User: A tyrosine on a helix marks the site where this nanobody meets its target, a toxin from Candidatus Kaiserbacteria.

The target sequence is: MRWPFTGLRIEWSEEKNLKLIRARGVSFDDVVRAIEEDQFIDLIPHWDERKYSHQKAIVVLLNGYIHVVPCVVDKEKVFFKTIFPSRKIAQKYLSNS

The starting nanobody is: QVQLQESGGGLVQPGGSLRLSCAASGSTTNKGIFGWYRQPPGKQREWVATILNPDMTYYADSVKGRFAISRDNAKNTVYLQMNDLKPEDTAVYYCNAFDLGGTSWGQGTQVTVSS

This is the structural model for those sequences.
Amino acid sequence: MRWPFTGLRIEWSEEKNLKLIRARGVSFDDVVRAIEEDQFIDLIPHWDERKYSHQKAIVVLLNGYIHVVPCVVDKEKVFFKTIFPSRKIAQKYLSNS
Amino acid sequence: QVQLQESGGGLVQPGGSLRLSCAASGSTTNKGIFGWYRQPPGKQREWVATILNPDMTYYADSVKGRFAISRDNAKNTVYLQMNDLKPEDTAVYYCNAFDLGGTSWGQGTQVTVSS
């Protein structure tokens, strides 16, 4: 799938970014690189649509593993909230017939 | 836990081809998210390819156009077809699976590309 937010600024909290590096060995810079390298998978609505109806989630491969990046999008920017590996989202891609 | 067994490694000349196999067993399904990783001599392990389902495949830039990951659900086996091999492809190749039970790794198979 093609990245749909071409032309918007990508922003994040650098404090959060540093916590992610320490705790999980991933960064928001890794997400940007994954988008540039065609490792963006999907854009989905936030799973709690009643509470976060205007938030979306980026699904991306980081080091070959599915990660989810909740984000807030406005006219000027995409703000990355966090990064986590997700079994729940990964289950959508398990071939189960 | 899924158990994984790699095979198909060996010595090959530059420009040659190999097909690696990863047989899976012990899974509650015949399928999961499968990937190939490699560890070149003296380097950290790096991602090579991932298959999410039969039609969704992803590759590291260094192998795009040369490598193809695929899956045979009847045999519960994942393949890595490696074409146009180069000396920098020399590494131990590992199969990886993610399913509901967690993450599993195989023991690795050596691929050596040398003239």

How do they fit together?

Reply: The structures here are computed, as is every verdict on whether binding strengthens, weakens or holds, and nothing is measured. With each chain numbered sequentially, without an antibody scheme, that tyrosine is the target's Tyr93. The binder's CDR2 lies against it and the target's Ile41 and Leu61, while CDR3 reaches the target's Tyr65 and the helix bearing Arg87. Framework residues also touch the target's loops. Each variant makes one replacement in the binder and is compared with the template, the best design so far.

User: Leu52 to Lys, in CDR2: keep or toss?

Reply: Toss; predicted binding is far worse. Leucine rests against the target's Tyr93, whereas the lysine variant has no reliable pose. A charge probably suits this nonpolar contact poorly.

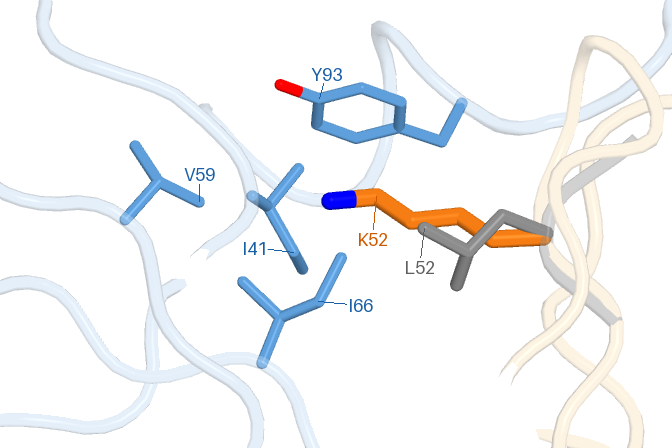
Leu52 to Lys, overlaid on the template's pose near the target's Ile41, Val59, Ile66 and Tyr93, with the old side chain gray, the new one orange and target residues blue. Throughout, dashed lines are the polar contacts of just the one model drawn; the description keeps to bonds found in a majority of the models.

User: Is the Gly32 to Tyr variant, in CDR1, better, worse or a tie?

Reply: Better, by prediction, so it becomes the template. Glycine and tyrosine both only graze the target's Leu94, but the binder's Asn53 gains a hydrogen bond to the backbone of target Tyr93. The benefit may be indirect, through the shape of the loops.

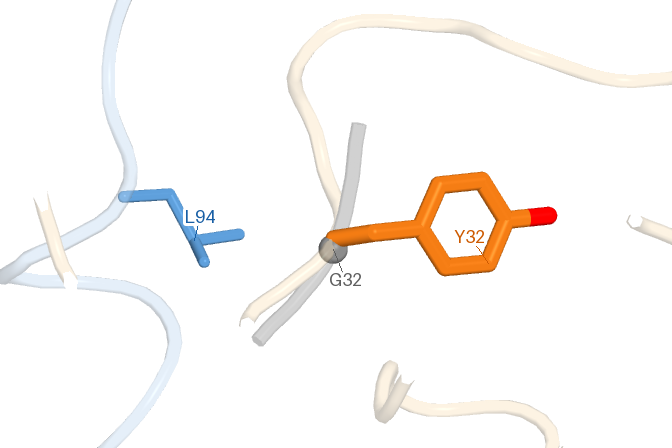
Gly32 to Tyr beside the target's Leu94.

User: What does Asp99 to Asn, in CDR3, do to affinity?

Reply: Predicted affinity increases, and the replacement is carried forward. Aspartate only brushes the target's Arg87 and Gln91, while asparagine makes a hydrogen bond to Arg87 through its backbone. The neutral side chain may help the loop settle against the helix.

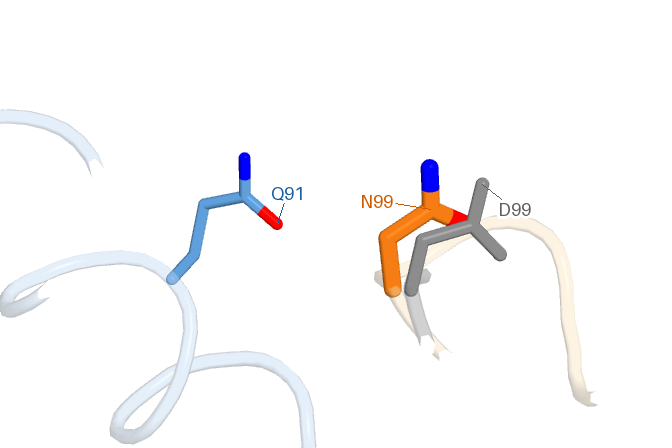
Asp99 to Asn beside the target's Gln91.

User: Which binds more tightly, the template or the variant with Thr103 to Asp in CDR3?

Reply: Neither; they look equivalent in the predictions, so threonine stays. It has no lasting target contact, whereas aspartate touches the target's Tyr65 and hydrogen-bonds to it. That bond may only repay the cost of taking a carboxylate partly out of water.

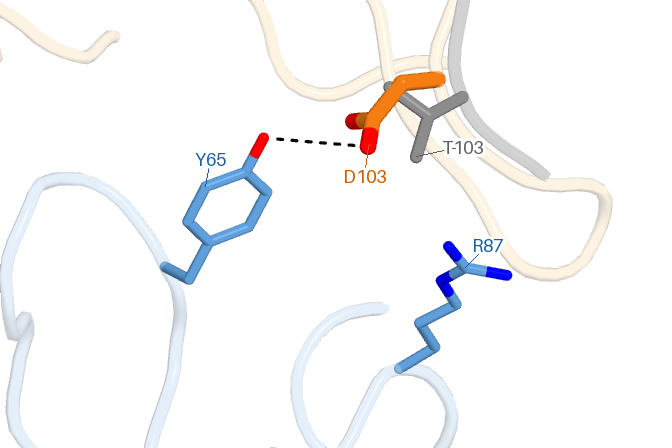
Thr103 to Asp near the target's Tyr65 and Arg87.

User: Does Phe98 to Val, in CDR3, help, hurt or make no difference?

Reply: It is predicted to be neutral, and the template stands. Phenylalanine lies against the target's Tyr65, and valine against its Arg87 instead. The binder's Leu100 also gains a backbone hydrogen bond to Arg87, so the gains may offset the lost ring contact.

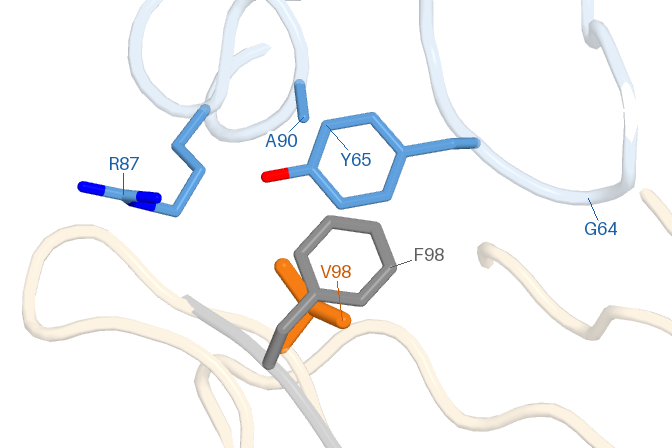
Phe98 to Val among the target's Gly64, Tyr65, Arg87 and Ala90.

User: Briefly, Leu52 to Arg and binding?

Reply: Predicted binding is severely impaired, so leucine stays. In this template it nestles among the target's Ile41, Ile66 and Tyr93, and with arginine no dependable pose emerges. A large charged group is probably hard to accommodate in that hydrophobic patch.

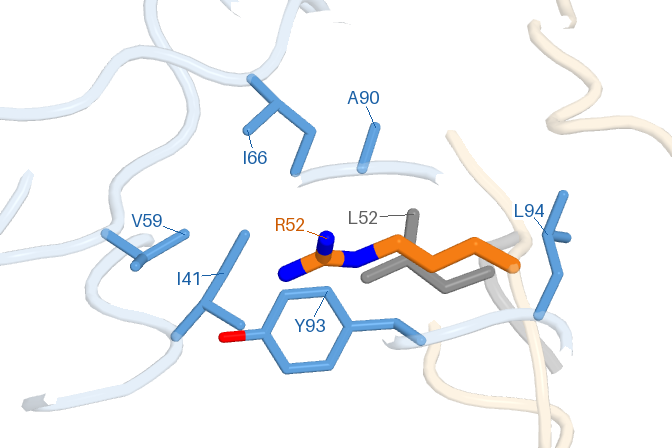
Leu52 to Arg, overlaid on the template's pose near the target's Ile41, Ile66 and Tyr93.

User: Keep or toss Asn99 to Ala?

Reply: Toss; modelled binding worsens. The backbone hydrogen bond to the target's Arg87 survives, but the binder's Leu100 loses contact with the target's Lys88. That bond alone evidently does not account for asparagine's value, and its side chain may help position the neighbouring residue.

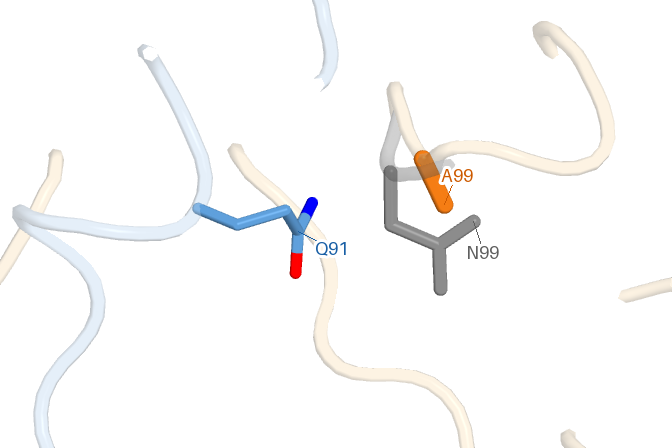
Asn99 to Ala beside the target's Gln91.

User: How would you tag Phe98 to Tyr: better, worse or tie?

Reply: Better in the predictions, and this is the new template. The ring keeps its contact with the target's Tyr65 and also meets Arg87, and the residue now hydrogen-bonds to the target backbone at Gly64 and Ile66. The added hydroxyl probably supplies a polar anchor without sacrificing packing.

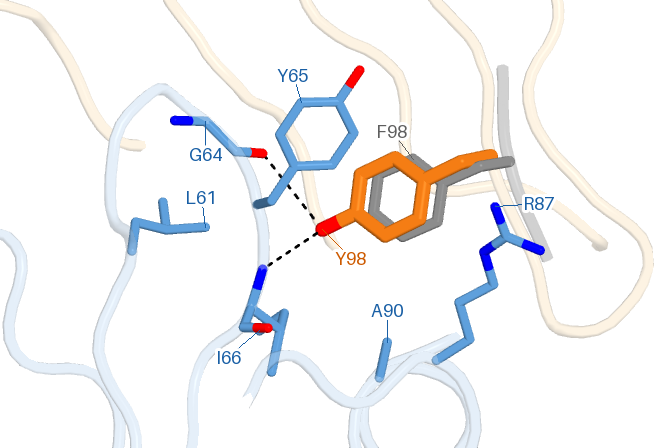
Phe98 to Tyr among the target's Gly64, Tyr65, Ile66 and Arg87.

User: Evaluate Tyr58 to Lys, in CDR2, for its effect on affinity.

Reply: Computed affinity falls sharply, so tyrosine is retained. Both side chains touch the target's Ile41 and Leu61, and lysine adds a salt bridge to its Asp38 and hydrogen bonds to its backbone at Asp38 and Phe40.

Elsewhere, however, the binder's Leu52 loses target Ile66, its Met56 loses target Tyr93, and its Tyr98 loses the bond to target Gly64. The ring seems to seat the wider interface in a way that the new polar contacts cannot replace.

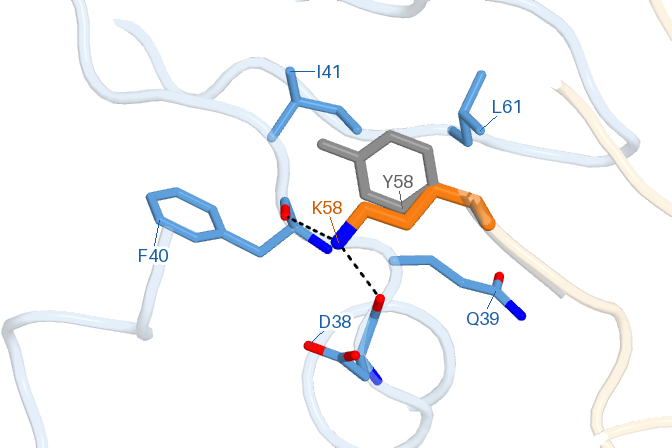
Tyr58 to Lys near the target's Asp38, Phe40, Ile41 and Leu61.

User: Compare Leu100 to Glu, in CDR3, with the template. Which binds more tightly?

Reply: The predictions do not separate them, and leucine remains. It lies against the target's Arg87, Lys88 and Gln91. Glutamate still touches Lys88 and Gln91 and makes backbone hydrogen bonds to Arg87 and Gln91. No salt bridge appears despite the basic neighbours, which may be why the charge brings no advantage.

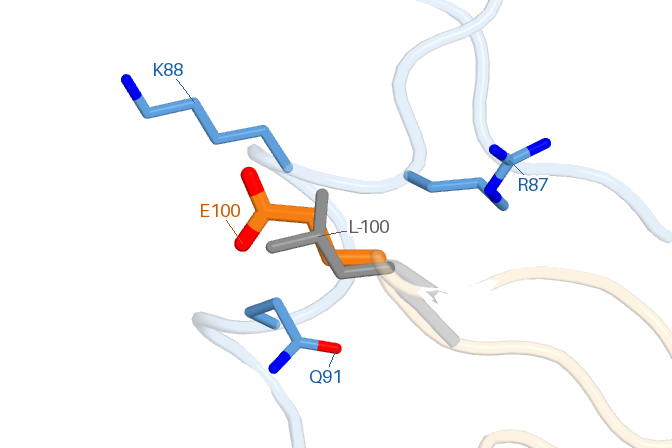
Leu100 to Glu beside the target's Arg87, Lys88 and Gln91.

User: Rate Tyr98 to Lys: helps, hurts or neutral?

Reply: It hurts predicted binding badly and is dropped. Lysine still touches the target's Tyr65 but gives up the contact with Arg87 and the bonds to the Gly64 and Ile66 backbone. The pose shifts, and although the binder's Asn99 reaches target Leu94, its Leu52, Asn53 and Leu100 all lose contacts. Since valine is tolerated here, the likely trouble is a positive charge near the target's Arg87, beyond the loss of the ring.

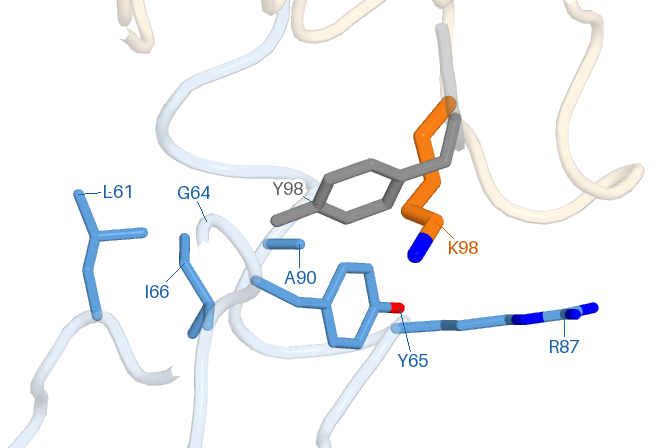
Tyr98 to Lys among the target's Gly64, Tyr65, Ile66 and Arg87.

User: In short, what does Thr103 to Leu do for binding?

Reply: No effect is predicted, so the template is unchanged. Threonine now skims the target's Tyr65 and Arg87, while leucine finds no stable partner. The binder's Tyr98 loses its bond to the backbone of target Gly64, with no evident cost.

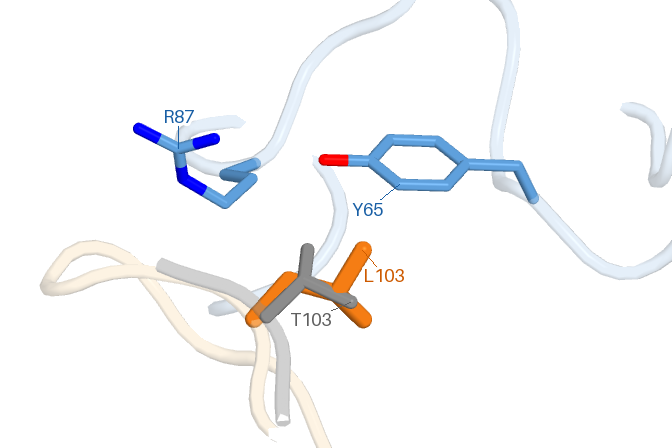
Thr103 to Leu near the target's Tyr65 and Arg87.

User: Leu100 to Asp: keep or toss?

Reply: Either; predicted binding is about the same, and leucine stays. Aspartate preserves the contacts with the target's Lys88 and Gln91 and trades packing against Arg87 for a backbone hydrogen bond. As with glutamate, the result suggests that this position does not need a hydrophobic side chain.

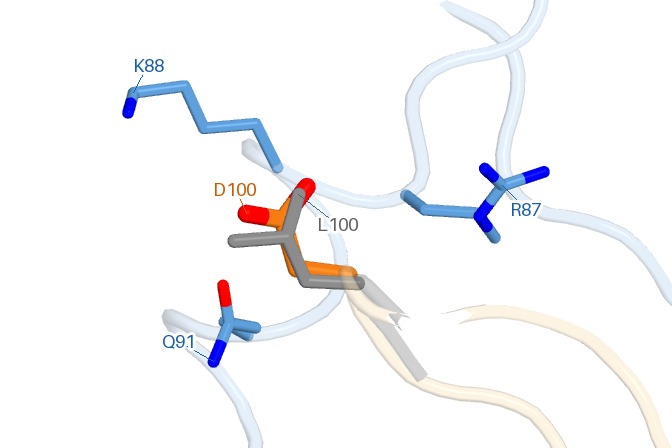
Leu100 to Asp beside the target's Arg87, Lys88 and Gln91.

User: Better, worse or tie for Thr103 to Ile?

Reply: A predicted tie, so it is not adopted. Like threonine, isoleucine makes only glancing contact with the target's Tyr65 and Arg87. The position seems too peripheral for its chemistry to matter much.

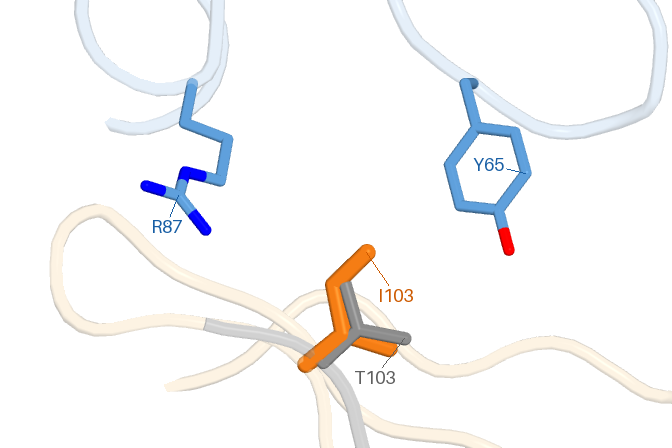
Thr103 to Ile near the target's Tyr65 and Arg87.

User: How does Leu52 to Lys affect affinity on the current template?

Reply: Predicted affinity drops steeply, and leucine is kept. Its packing with the target's Ile41, Ile66 and Tyr93 gives way to a complex with no trustworthy pose. The improvements elsewhere do not rescue lysine here.

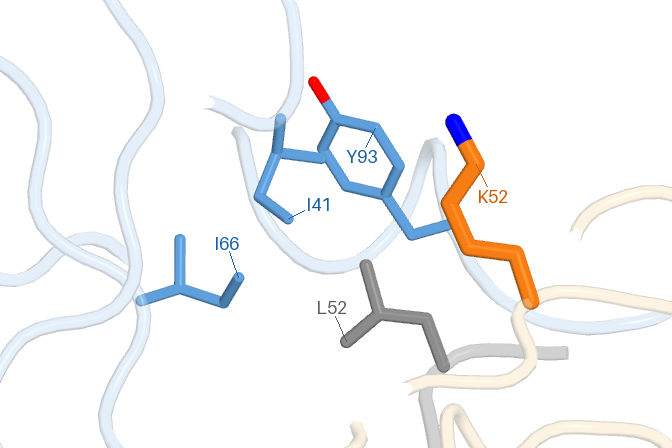
Leu52 to Lys near the target's Ile41, Ile66 and Tyr93.

User: Which is the tighter binder, the Leu52 to Glu variant or the template?

Reply: The template, by a wide predicted margin, so it stands. With glutamate replacing the leucine that meets the target's Ile41, Ile66 and Tyr93, the binder again cannot be placed with confidence. This patch appears to reject charge of either sign.

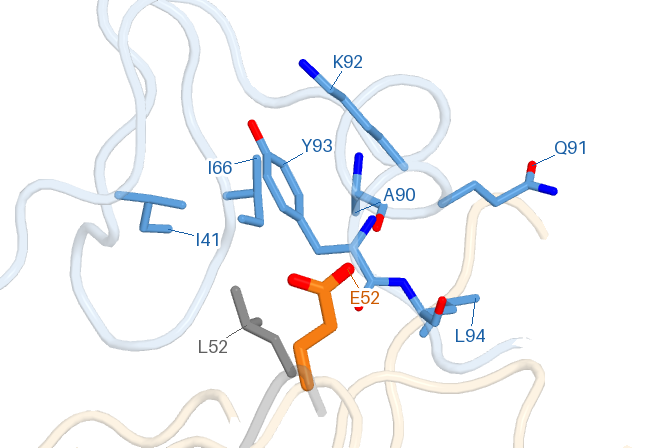
Leu52 to Glu, overlaid on the template's pose near the target's Ile41, Ile66 and Tyr93.

User: Does Leu52 to Ala help, hurt or leave binding alone?

Reply: It greatly hurts modelled binding and is discarded. Alanine keeps the contact with the target's Tyr93 and forms a backbone-to-backbone hydrogen bond with its Ser95, but no longer reaches Ile41 or Ile66. The binder's Ile33 picks up target Ile66, and its Lys31 and Asn99 touch target Leu94, without making up the loss. Being uncharged is apparently insufficient: the side chain also needs bulk to fill the patch.

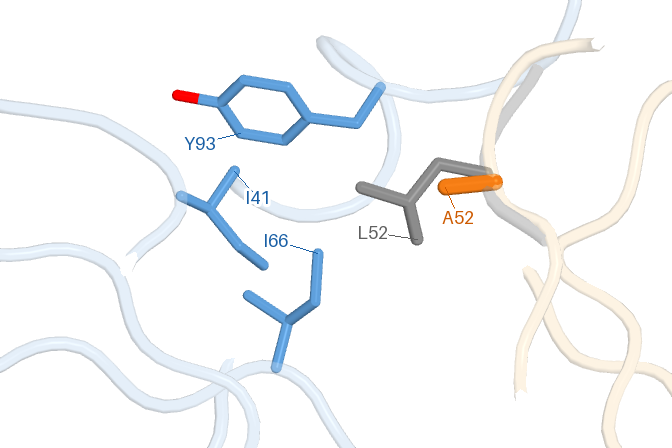
Leu52 to Ala near the target's Ile41, Ile66 and Tyr93.

User: Which design comes out best overall?

Reply: The one combining Gly32 to Tyr, Asp99 to Asn and Phe98 to Tyr. It is predicted to bind far better than the starting nanobody, with a confidently modelled interface.

Its sequence is: QVQLQESGGGLVQPGGSLRLSCAASGSTTNKYIFGWYRQPPGKQREWVATILNPDMTYYADSVKGRFAISRDNAKNTVYLQMNDLKPEDTAVYYCNAYNLGGTSWGQGTQVTVSS

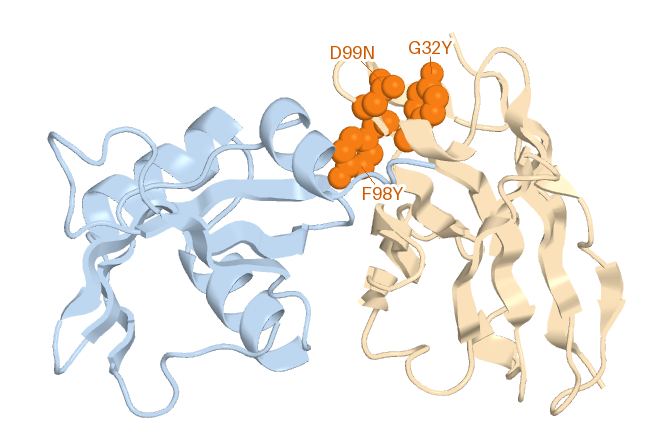
The final complex, with the target pale blue, the binder pale orange and the side chains that differ from the start as orange spheres.

User: What does this target want from a binder?

Reply: The predictions favor a bulky nonpolar side chain at binder position 52, where leucine fills the patch formed by the target's Ile41, Ile66 and Tyr93. They favor tyrosine at 58, over the target's Ile41 and Leu61, and at 98, where it combines packing against target Tyr65 and Arg87 with hydrogen bonds to the target backbone. Tyrosine at 32 and asparagine at 99 are also preferred, probably for how they arrange the loops.

Binder positions 100 and 103 tolerate the acidic and aliphatic side chains tried, with no predicted gain. The binder's Tyr37 and Trp47 also meet the target around its Asn63, but no variant tests them. The predictions argue against charge or a small side chain at 52, alanine at 99, and lysine at 58 or 98, even where it offers a new salt bridge.